The target was DNA polymerase III subunit chi from an unclassified member of the Chlamydiota.

Target sequence: MDRFATTQSQGFGIEQRSICGNTRVLFFQVSDNPSKLKKIVETASKHFEKKEPFLILVEDDRALHFVDELLWRLPATSFLPHQRSDQECEALIVITKERKNLNRAKAAFNLSSTSLLLDPPLKIVYEFEDLSSAIKKNLSSSRFDTYKQYGFLIEAQ

Starting minibinder sequence: SRERYEFLAILRGMDFWIARFREFGEEEDAKELARLLARAKKAGSVSEATMKKFKAIIKRHDERQ

In silico complex, binder last:
């Protein structure tokens, strides 16, 4: 059964597709931590160079602290100015545990275990298909299925 | 404002690196960066020249590792 049609045929389906149907979800396949960290830094750097607000969603305080330190040390011979926050702020890069768009970003990297569904929707959501373990692979598949159910435009990278 | 948040973020980045230099016993780099930090705080901004010096200090440290 088409997940886009069955529960949303009553105006909500049309509104949900209009809200969610333009969001692109880019899944990066990764097999190890170094590749994963490199992709996070590269992606944040691209948006920062363009002066585009960027959001990084993390699961907990451990991940928050880890990504915070990562962006002070990289990219090589430099760093990315950023702000950890649980409140709205105007920093170009915000790292947060809160599932809210704190800096009016149009793009976010989801480093949490559950799919990132914000209102209003983002233009781009970056995701990992993490193949380093069966558990991480299954969680990635679960997030993929959720995005497909909500009508996001999924692209494998 | 966004400029204020970026200024404060750069200051926190300088503080992070000062502490890291001292952890590694690189006291001369820590002192040089502390002087840049003090200048930036007094000016209320981080100049392009200051950012270049900051990045050069980090680069020299990385080359010694």
């Amino acid at each position: 059964m088409d997940r886009f049609a069955t529960t949303q045929s009553q105006g909500f389906g049309i509104e949900q597709r209009s809200i969610c149907g333009n969001t692109r979800v880019l899944f990066f396949q990764v097999s190890d931590n170094p590749s994963k960290l490199k992709k996070i830094v590269e992606t944040a750097s691209k948006h920062f160079e363009k002066k585009e607000p960027f959001l990084i969603l993390v699961e907990d305080d451990r991940a928050l602290h880890f990504v915070d330190e990562l962006l002070w040390r990289l990219p090589a011979t430099s760093f990315l100015p950023h702000q950890r926050s649980d409140q709205e702020c105007e920093a170009l890069i915000v790292i947060t545990k809160e599932r809210k768009n704190l800096n009016r970003a149009k793009a976010a990297f989801n480093l949490s275990s559950t799919s990132l569904l914000l209102d209003p929707p983002l233009k781009i959501v970056y995701e990992f298909e993490d193949l380093s373990s069966a558990i991480k692979k299954n969680l990635s598949s679960s997030r993929f299925d959720t995005y497909k159910q909500y009508g996001f435009l999924i692209e494998a990278q | 404002s966004r400029e204020r948040y970026e200024f404060l973020a750069i200051l926190r980045g300088m503080d992070f690196w000062i502490a890291r230099f001292r952890e590694f016993g690189e006291e001369e780099d820590a002192k040089e960066l502390a002087r840049l930090l003090a200048r930036a705080k007094k000016a209320g901004s981080v100049s392009e020249a200051t950012m270049k010096k900051f990045k050069a200090i980090i680069k020299r440290h990385d080359e010694r590792q």

All structures and effects on binding were computed rather than measured, and reflect how a structure prediction model judged the interface.

## Step 1: Ser1 and Arg12

The first mutations changed the binder's serine 1 to lysine and arginine 12 to asparagine. The Ser1 backbone had hydrogen-bonded to target Glu90, while Arg12, on helix 1, had packed against target Trp72 and hydrogen-bonded to target Gln83. Relative to the starting design, the pair was predicted to disfavor complex formation. No reliable pose emerged, but asparagine may have been too short to replace arginine. The starting design remained the running best.

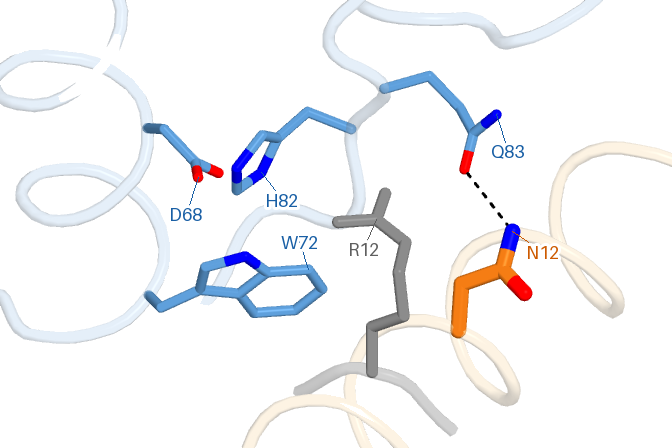
Arginine 12 to asparagine, with the old side chain gray, the new one orange, and target Asp68, Trp72, His82 and Gln83 blue. In every panel, a dashed line is a polar contact in that particular model; the text counts only contacts that most of the models share.

## Step 2: Gly13 and Arg20

On helix 1, glycine 13 was changed to alanine and arginine 20 to serine. Gly13 had grazed target Trp72, and Arg20 had brushed target Glu69 and Arg73. The predicted consequence was weakened binding, and both mutations were dropped. The binder could not be placed with confidence; possibly even an added methyl group crowded target Trp72.

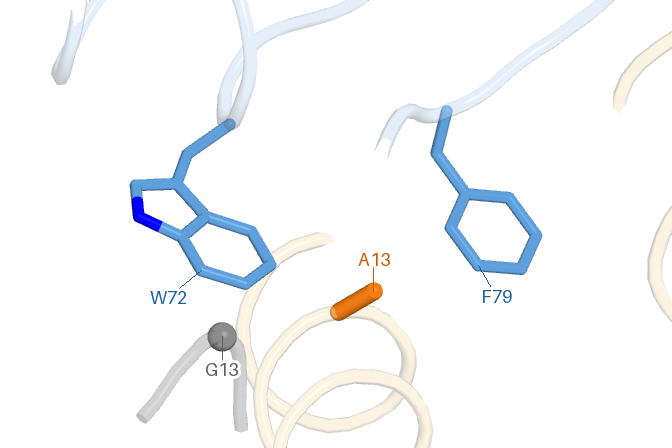
Glycine 13 to alanine, with target Trp72 and Phe79.

## Step 3: Lys55

Lysine 55, on helix 3 and in faint contact with target Thr77 and Ser78, was changed to aspartate. The model indicated a weaker interface, so lysine stayed. The variant's pose was uncertain, and such light original contacts did not explain the loss.

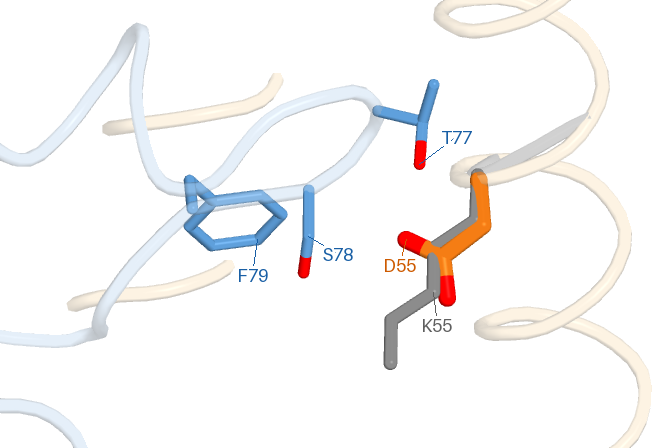
Lysine 55 to aspartate, overlaid on the earlier pose, with target Thr77, Ser78 and Phe79.

## Step 4: Glu6 and Arg20

This step changed glutamate 6 to arginine and arginine 20 to glycine. Glu6, on helix 1, had rested against target Leu92 and hydrogen-bonded to its backbone, whereas Arg20 had only skimmed target Glu69 and Arg73. The resulting sequence was predicted to bind more loosely and was discarded. Its contacts were unresolved, though glycine may have destabilized the helix.

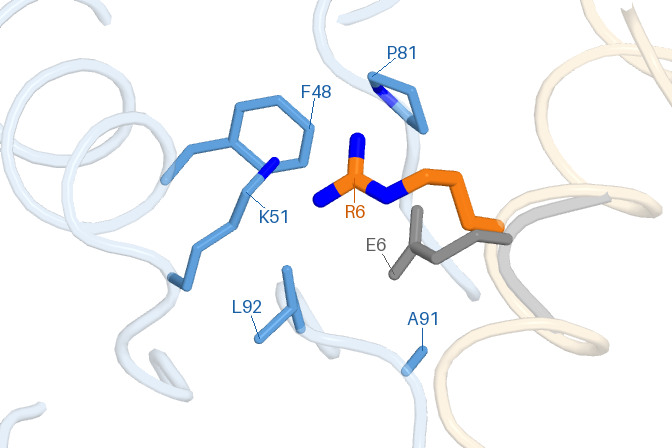
Glutamate 6 to arginine, overlaid on the earlier pose, with target Phe48, Lys51, Pro81 and Leu92.

## Step 5: Glu6 and Phe54

Next came glutamate 6 to leucine and phenylalanine 54 to tyrosine. Glu6 had bonded to the backbone of target Leu92, and Phe54, on helix 3, had lain against target Phe79. Predicted affinity was lowered, and the running best stood. No dependable pose was found, but a hydroxyl could have been costly within a nonpolar contact.

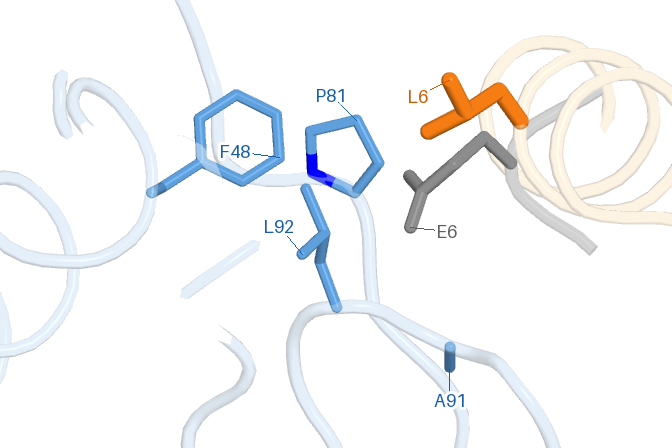
Glutamate 6 to leucine, with target Phe48, Pro81, Ala91 and Leu92.

## Step 6: Arg2 and Ala9

On helix 1, arginine 2 was changed to lysine and alanine 9 to glycine. Arg2 had hydrogen-bonded with target Glu90 and leaned on target Leu92, while Ala9 had touched target Pro81. The computed change in binding was a decrease, and neither mutation was kept. With no clear pose, lost packing and a more flexible helix were only plausible causes.

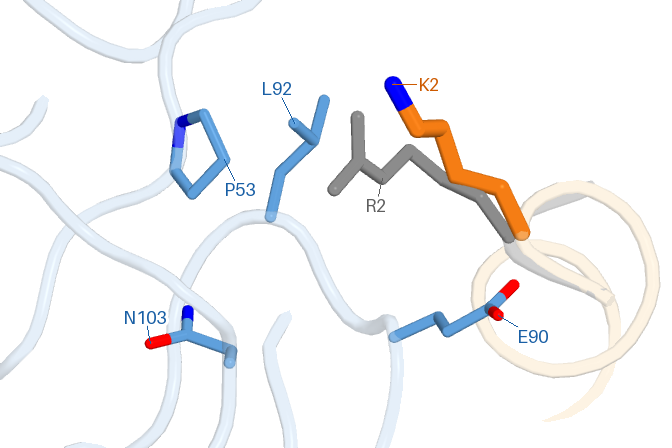
Arginine 2 to lysine, with target Pro53, Glu90, Leu92 and Asn103.

## Step 7: Glu6 and Arg12

Glutamate 6 to valine was combined with arginine 12 to asparagine. Glu6 had contacted target Leu92, and Arg12 target Trp72 and Gln83. In the prediction, the pair seemed to disfavor complex formation, and it was rejected. The geometry was unsettled; asparagine's short reach or valine's low helix propensity could have contributed.

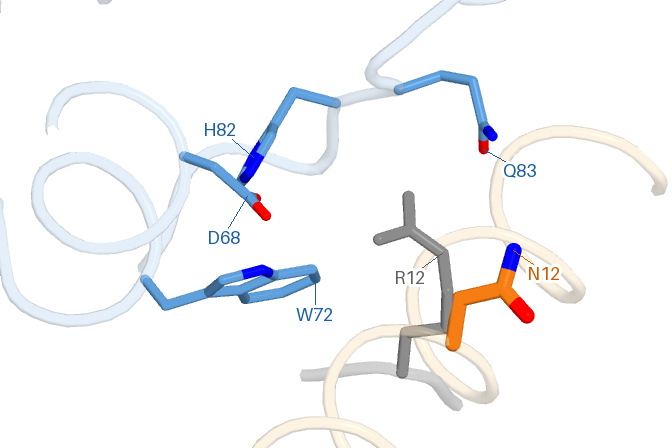
Arginine 12 to asparagine, with target Asp68, Trp72, His82 and Gln83.

## Step 8: Arg12 and Met51

Arginine 12 was changed to leucine and methionine 51 to phenylalanine. Arg12 had engaged target Trp72 and Gln83, and Met51, on helix 3, had packed against target Phe79. Weakened binding was the modelled consequence, so both original residues stayed. New contacts could not be assigned, although leucine's side chain could not have replaced arginine's hydrogen bond.

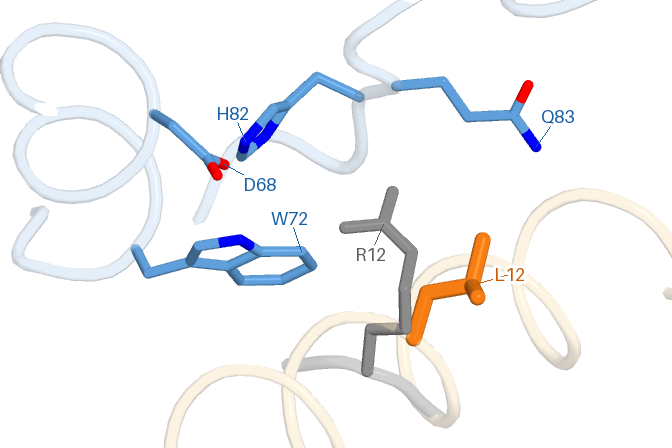
Arginine 12 to leucine, with target Asp68, Trp72, His82 and Gln83.

## Step 9: Arg2 and Glu6

This step changed arginine 2 to methionine and glutamate 6 to aspartate. Both had touched target Leu92, and Arg2 had also bonded with target Glu90. The model reported a weaker interface, and the pair was set aside. No trustworthy pose resulted; removing a positive charge near target Glu90 was one possible cost.

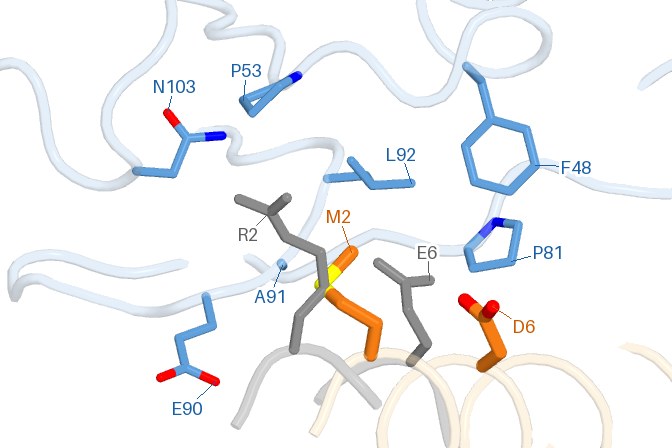
Arginine 2 to methionine and glutamate 6 to aspartate, with target Pro81, Glu90, Ala91 and Leu92.

## Step 10: Glu6 and Phe16

Glutamate 6 was changed to isoleucine and phenylalanine 16 to valine. Glu6 had adjoined target Leu92, while Phe16, on helix 1, had lain across target Glu69, Trp72 and Arg73. This sequence was expected to bind more loosely and was not retained. Its placement was doubtful, but valine probably could not cover the target helix as the ring had.

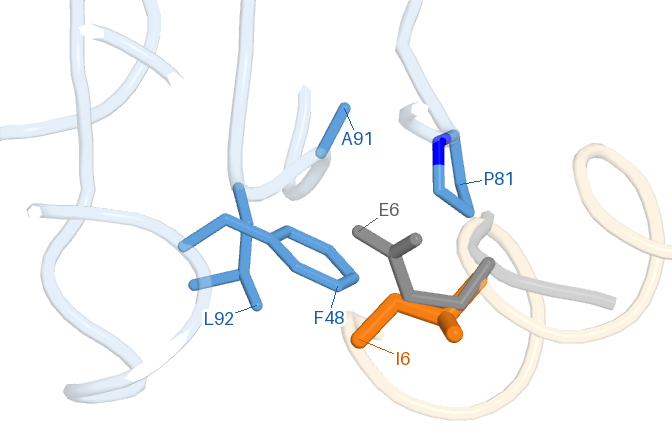
Glutamate 6 to isoleucine, with target Phe48, Pro81, Ala91 and Leu92.

## Step 11: Glu6 and Phe16

The next pair was glutamate 6 to aspartate, at the contact with target Leu92, and phenylalanine 16 to leucine, at the contact with target Glu69, Trp72 and Arg73. Computed affinity fell, leaving the running best unchanged. Again no firm pose was obtained. The result suggested a preference for a ring at position 16, though the accompanying mutations prevented a clean test.

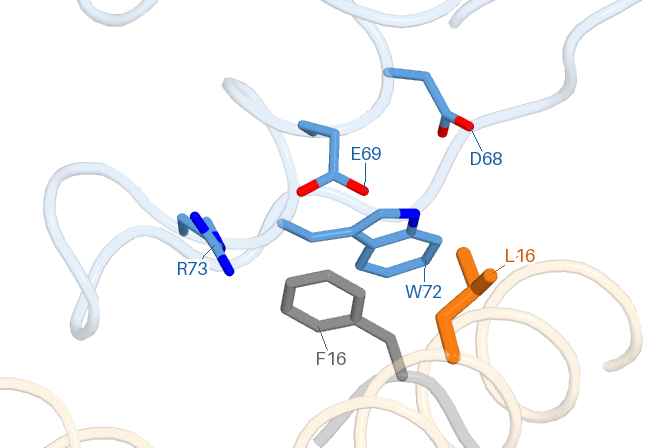
Phenylalanine 16 to leucine, with target Asp68, Glu69, Trp72 and Arg73.

## Step 12: Arg2 and Arg12

Arginine 2 was changed to methionine and arginine 12 to tryptophan. Arg2 had met target Glu90 and Leu92, and Arg12 target Trp72 and Gln83. The predicted change in binding was a decrease, and the pair was dropped. The complex was poorly defined; losing positive charges near acidic target residues may have mattered.

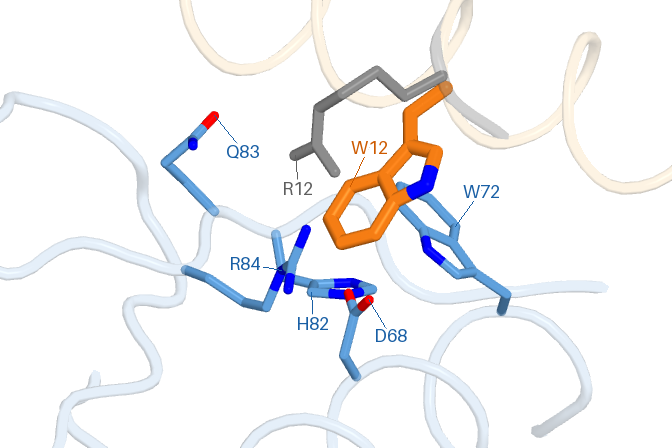
Arginine 12 to tryptophan, overlaid on the earlier pose, with target Asp68, Trp72, Gln83 and Arg84.

## Step 13: Tyr5 and Glu6

On helix 1, tyrosine 5 was changed to alanine and glutamate 6 to tyrosine. Tyr5 had covered target Cys89, Glu90 and Ala91, and Glu6 had bonded to the backbone of target Leu92. Relative to the running best, the pair was predicted to favor complex formation strongly, and both mutations were carried forward.

Ala5 still touched target Glu90 and Ala91, while Tyr6 packed against target Pro81. Aromatic rings often pack well on proline, which may have outweighed the lost hydrogen bond, but neither mutation could be credited alone. Evidently the Glu6 bond was dispensable, at least in this combination.

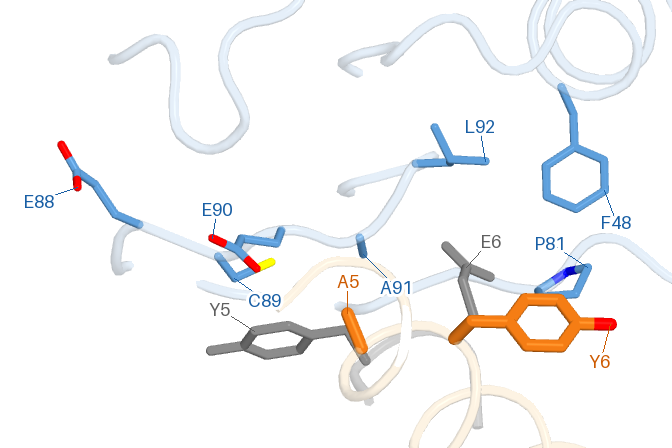
Tyrosine 5 to alanine and glutamate 6 to tyrosine, with target Pro81, Cys89, Glu90, Ala91 and Leu92.

## Step 14: Arg12

In the new running best, arginine 12 was changed to phenylalanine. Arg12 had packed against target Trp72, close to the like charge of target Arg84. The predicted consequence was greatly weakened binding, so arginine stayed.

Phe12 still met target Trp72, but the binder shifted. Its Glu3 formed a salt bridge with target Lys51, and its Tyr6 reached target Phe48. Binder Ala5 left target Glu90 and Ala91 for Leu92, and binder Ser1 lost its hydrogen bond. This isolated mutation suggested that position 12 needed arginine's long, polar side chain, and that nonpolar packing was insufficient.

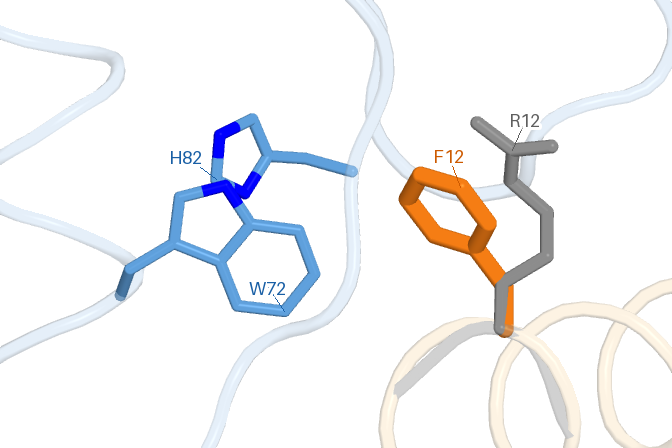
Arginine 12 to phenylalanine, with the old binder overlaid on the new pose beside target Trp72 and His82.

## Step 15: Trp17 and Lys59

Tryptophan 17 was changed to leucine and lysine 59 to valine. Trp17, on helix 1, had hydrogen-bonded to the backbone of target Trp72 and rested on target Arg73; Lys59, on helix 3, had touched target Thr77. The model indicated a weaker interface, and neither mutation was kept.

Leu17 contacted target Leu74 and Phe79, while Val59 found no lasting partner. The binder moved, bringing its Tyr6 against target Phe48, Lys51 and Leu92 but detaching its Ser1 and Ala5 from the target loop around Glu90. Loss of the tryptophan's hydrogen bond may have contributed, as may the lost lysine contact.

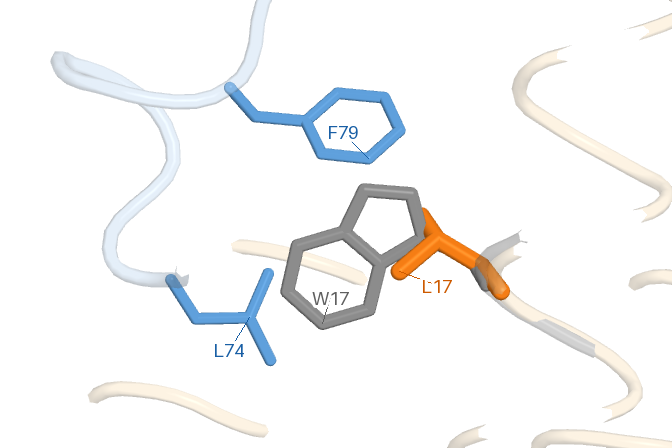
Tryptophan 17 to leucine, with the old binder overlaid on the new pose beside target Leu74 and Phe79.

## Step 16: Ile58

Isoleucine 58, on helix 3 against target Thr77 and Phe79, was changed to lysine. The resulting sequence was predicted to bind far more tightly and became the running best.

Lys58 hydrogen-bonded to the backbones of target Arg73 and Ser78 and packed against both, as well as target Phe79. Lysine probably suited this loop because its hydrocarbon stem preserved packing while its amino group reached backbone carbonyls. Elsewhere, binder Trp17 gained packing with target Trp72, binder Ala9 exchanged target Pro81 for Gln83, and binder Ile10 lost contact with target Phe79.

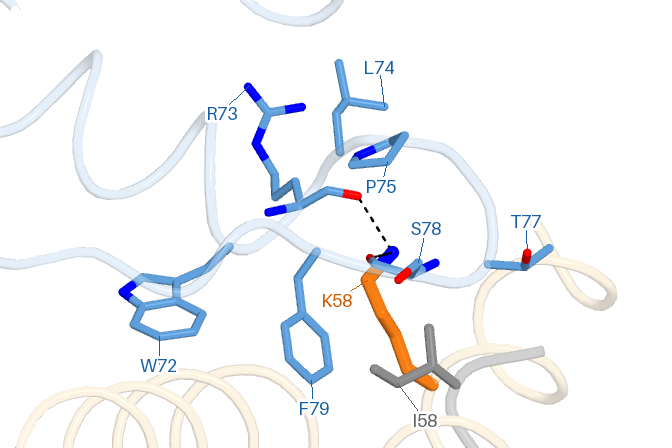
Isoleucine 58 to lysine, with target Arg73, Thr77, Ser78 and Phe79.

## Step 17: Gly13 and Lys55

Glycine 13 was changed to glutamate and lysine 55 to glutamate. Gly13 had lain at the edge of target Trp72, and Lys55 by now rested against target Phe79. Relative to the running best, predicted affinity was sharply lowered, and the pair was rejected. No credible pose emerged. Together with steps 2 and 3, this suggested limited room at position 13 or poor tolerance of acids at position 55, without separating the two.

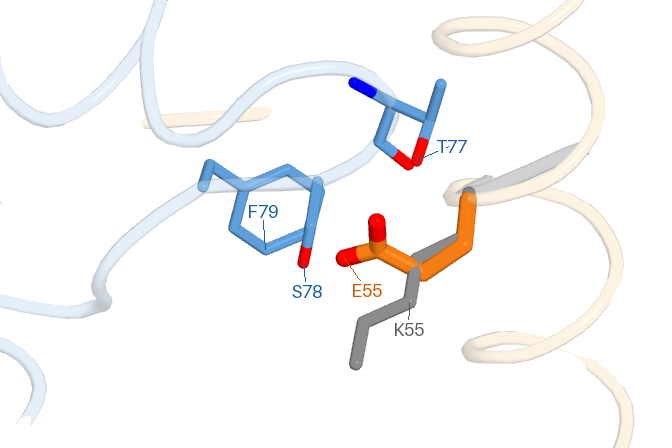
Lysine 55 to glutamate, overlaid on the earlier pose, with target Thr77, Ser78 and Phe79.

## What the predictions favored

The overall best design came from step 16 and was predicted to bind far better than the start. It combined tyrosine 5 to alanine, glutamate 6 to tyrosine and isoleucine 58 to lysine.

Final sequence: SRERAYFLAILRGMDFWIARFREFGEEEDAKELARLLARAKKAGSVSEATMKKFKAIKKRHDERQ

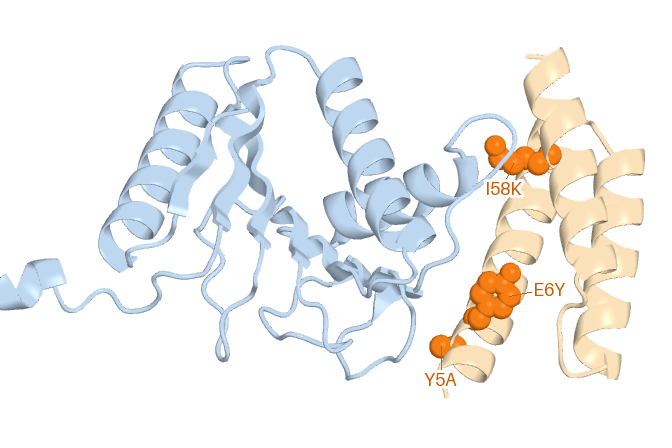
The whole final complex, with the target pale blue, the binder pale orange, and side chains that differ from the start as orange spheres.

On binder helix 1, the predictions favored a small residue at position 5 together with tyrosine at 6, facing target Pro81. They also favored arginine at 12, which in the final complex formed a salt bridge with target Asp68 and hydrogen bonds to target Gln83 and the His82 backbone. The binder's aromatic Phe16 and Trp17 covered target Trp72 and Arg73, although neither was tested alone.

On helix 3, the clearest preference was for lysine at 58, a long hydrogen-bond donor able to reach the target backbone. Binder Met51, Phe54 and Lys55 joined it in packing around target Phe79.

The predictions argued against uncharged replacements for binder Arg12 and acidic residues at position 55. Less certainly, because the evidence came from paired mutations, they also disfavored enlarging binder Gly13, replacing binder Arg2, or exchanging the rings at positions 16 and 17 for smaller aliphatic side chains.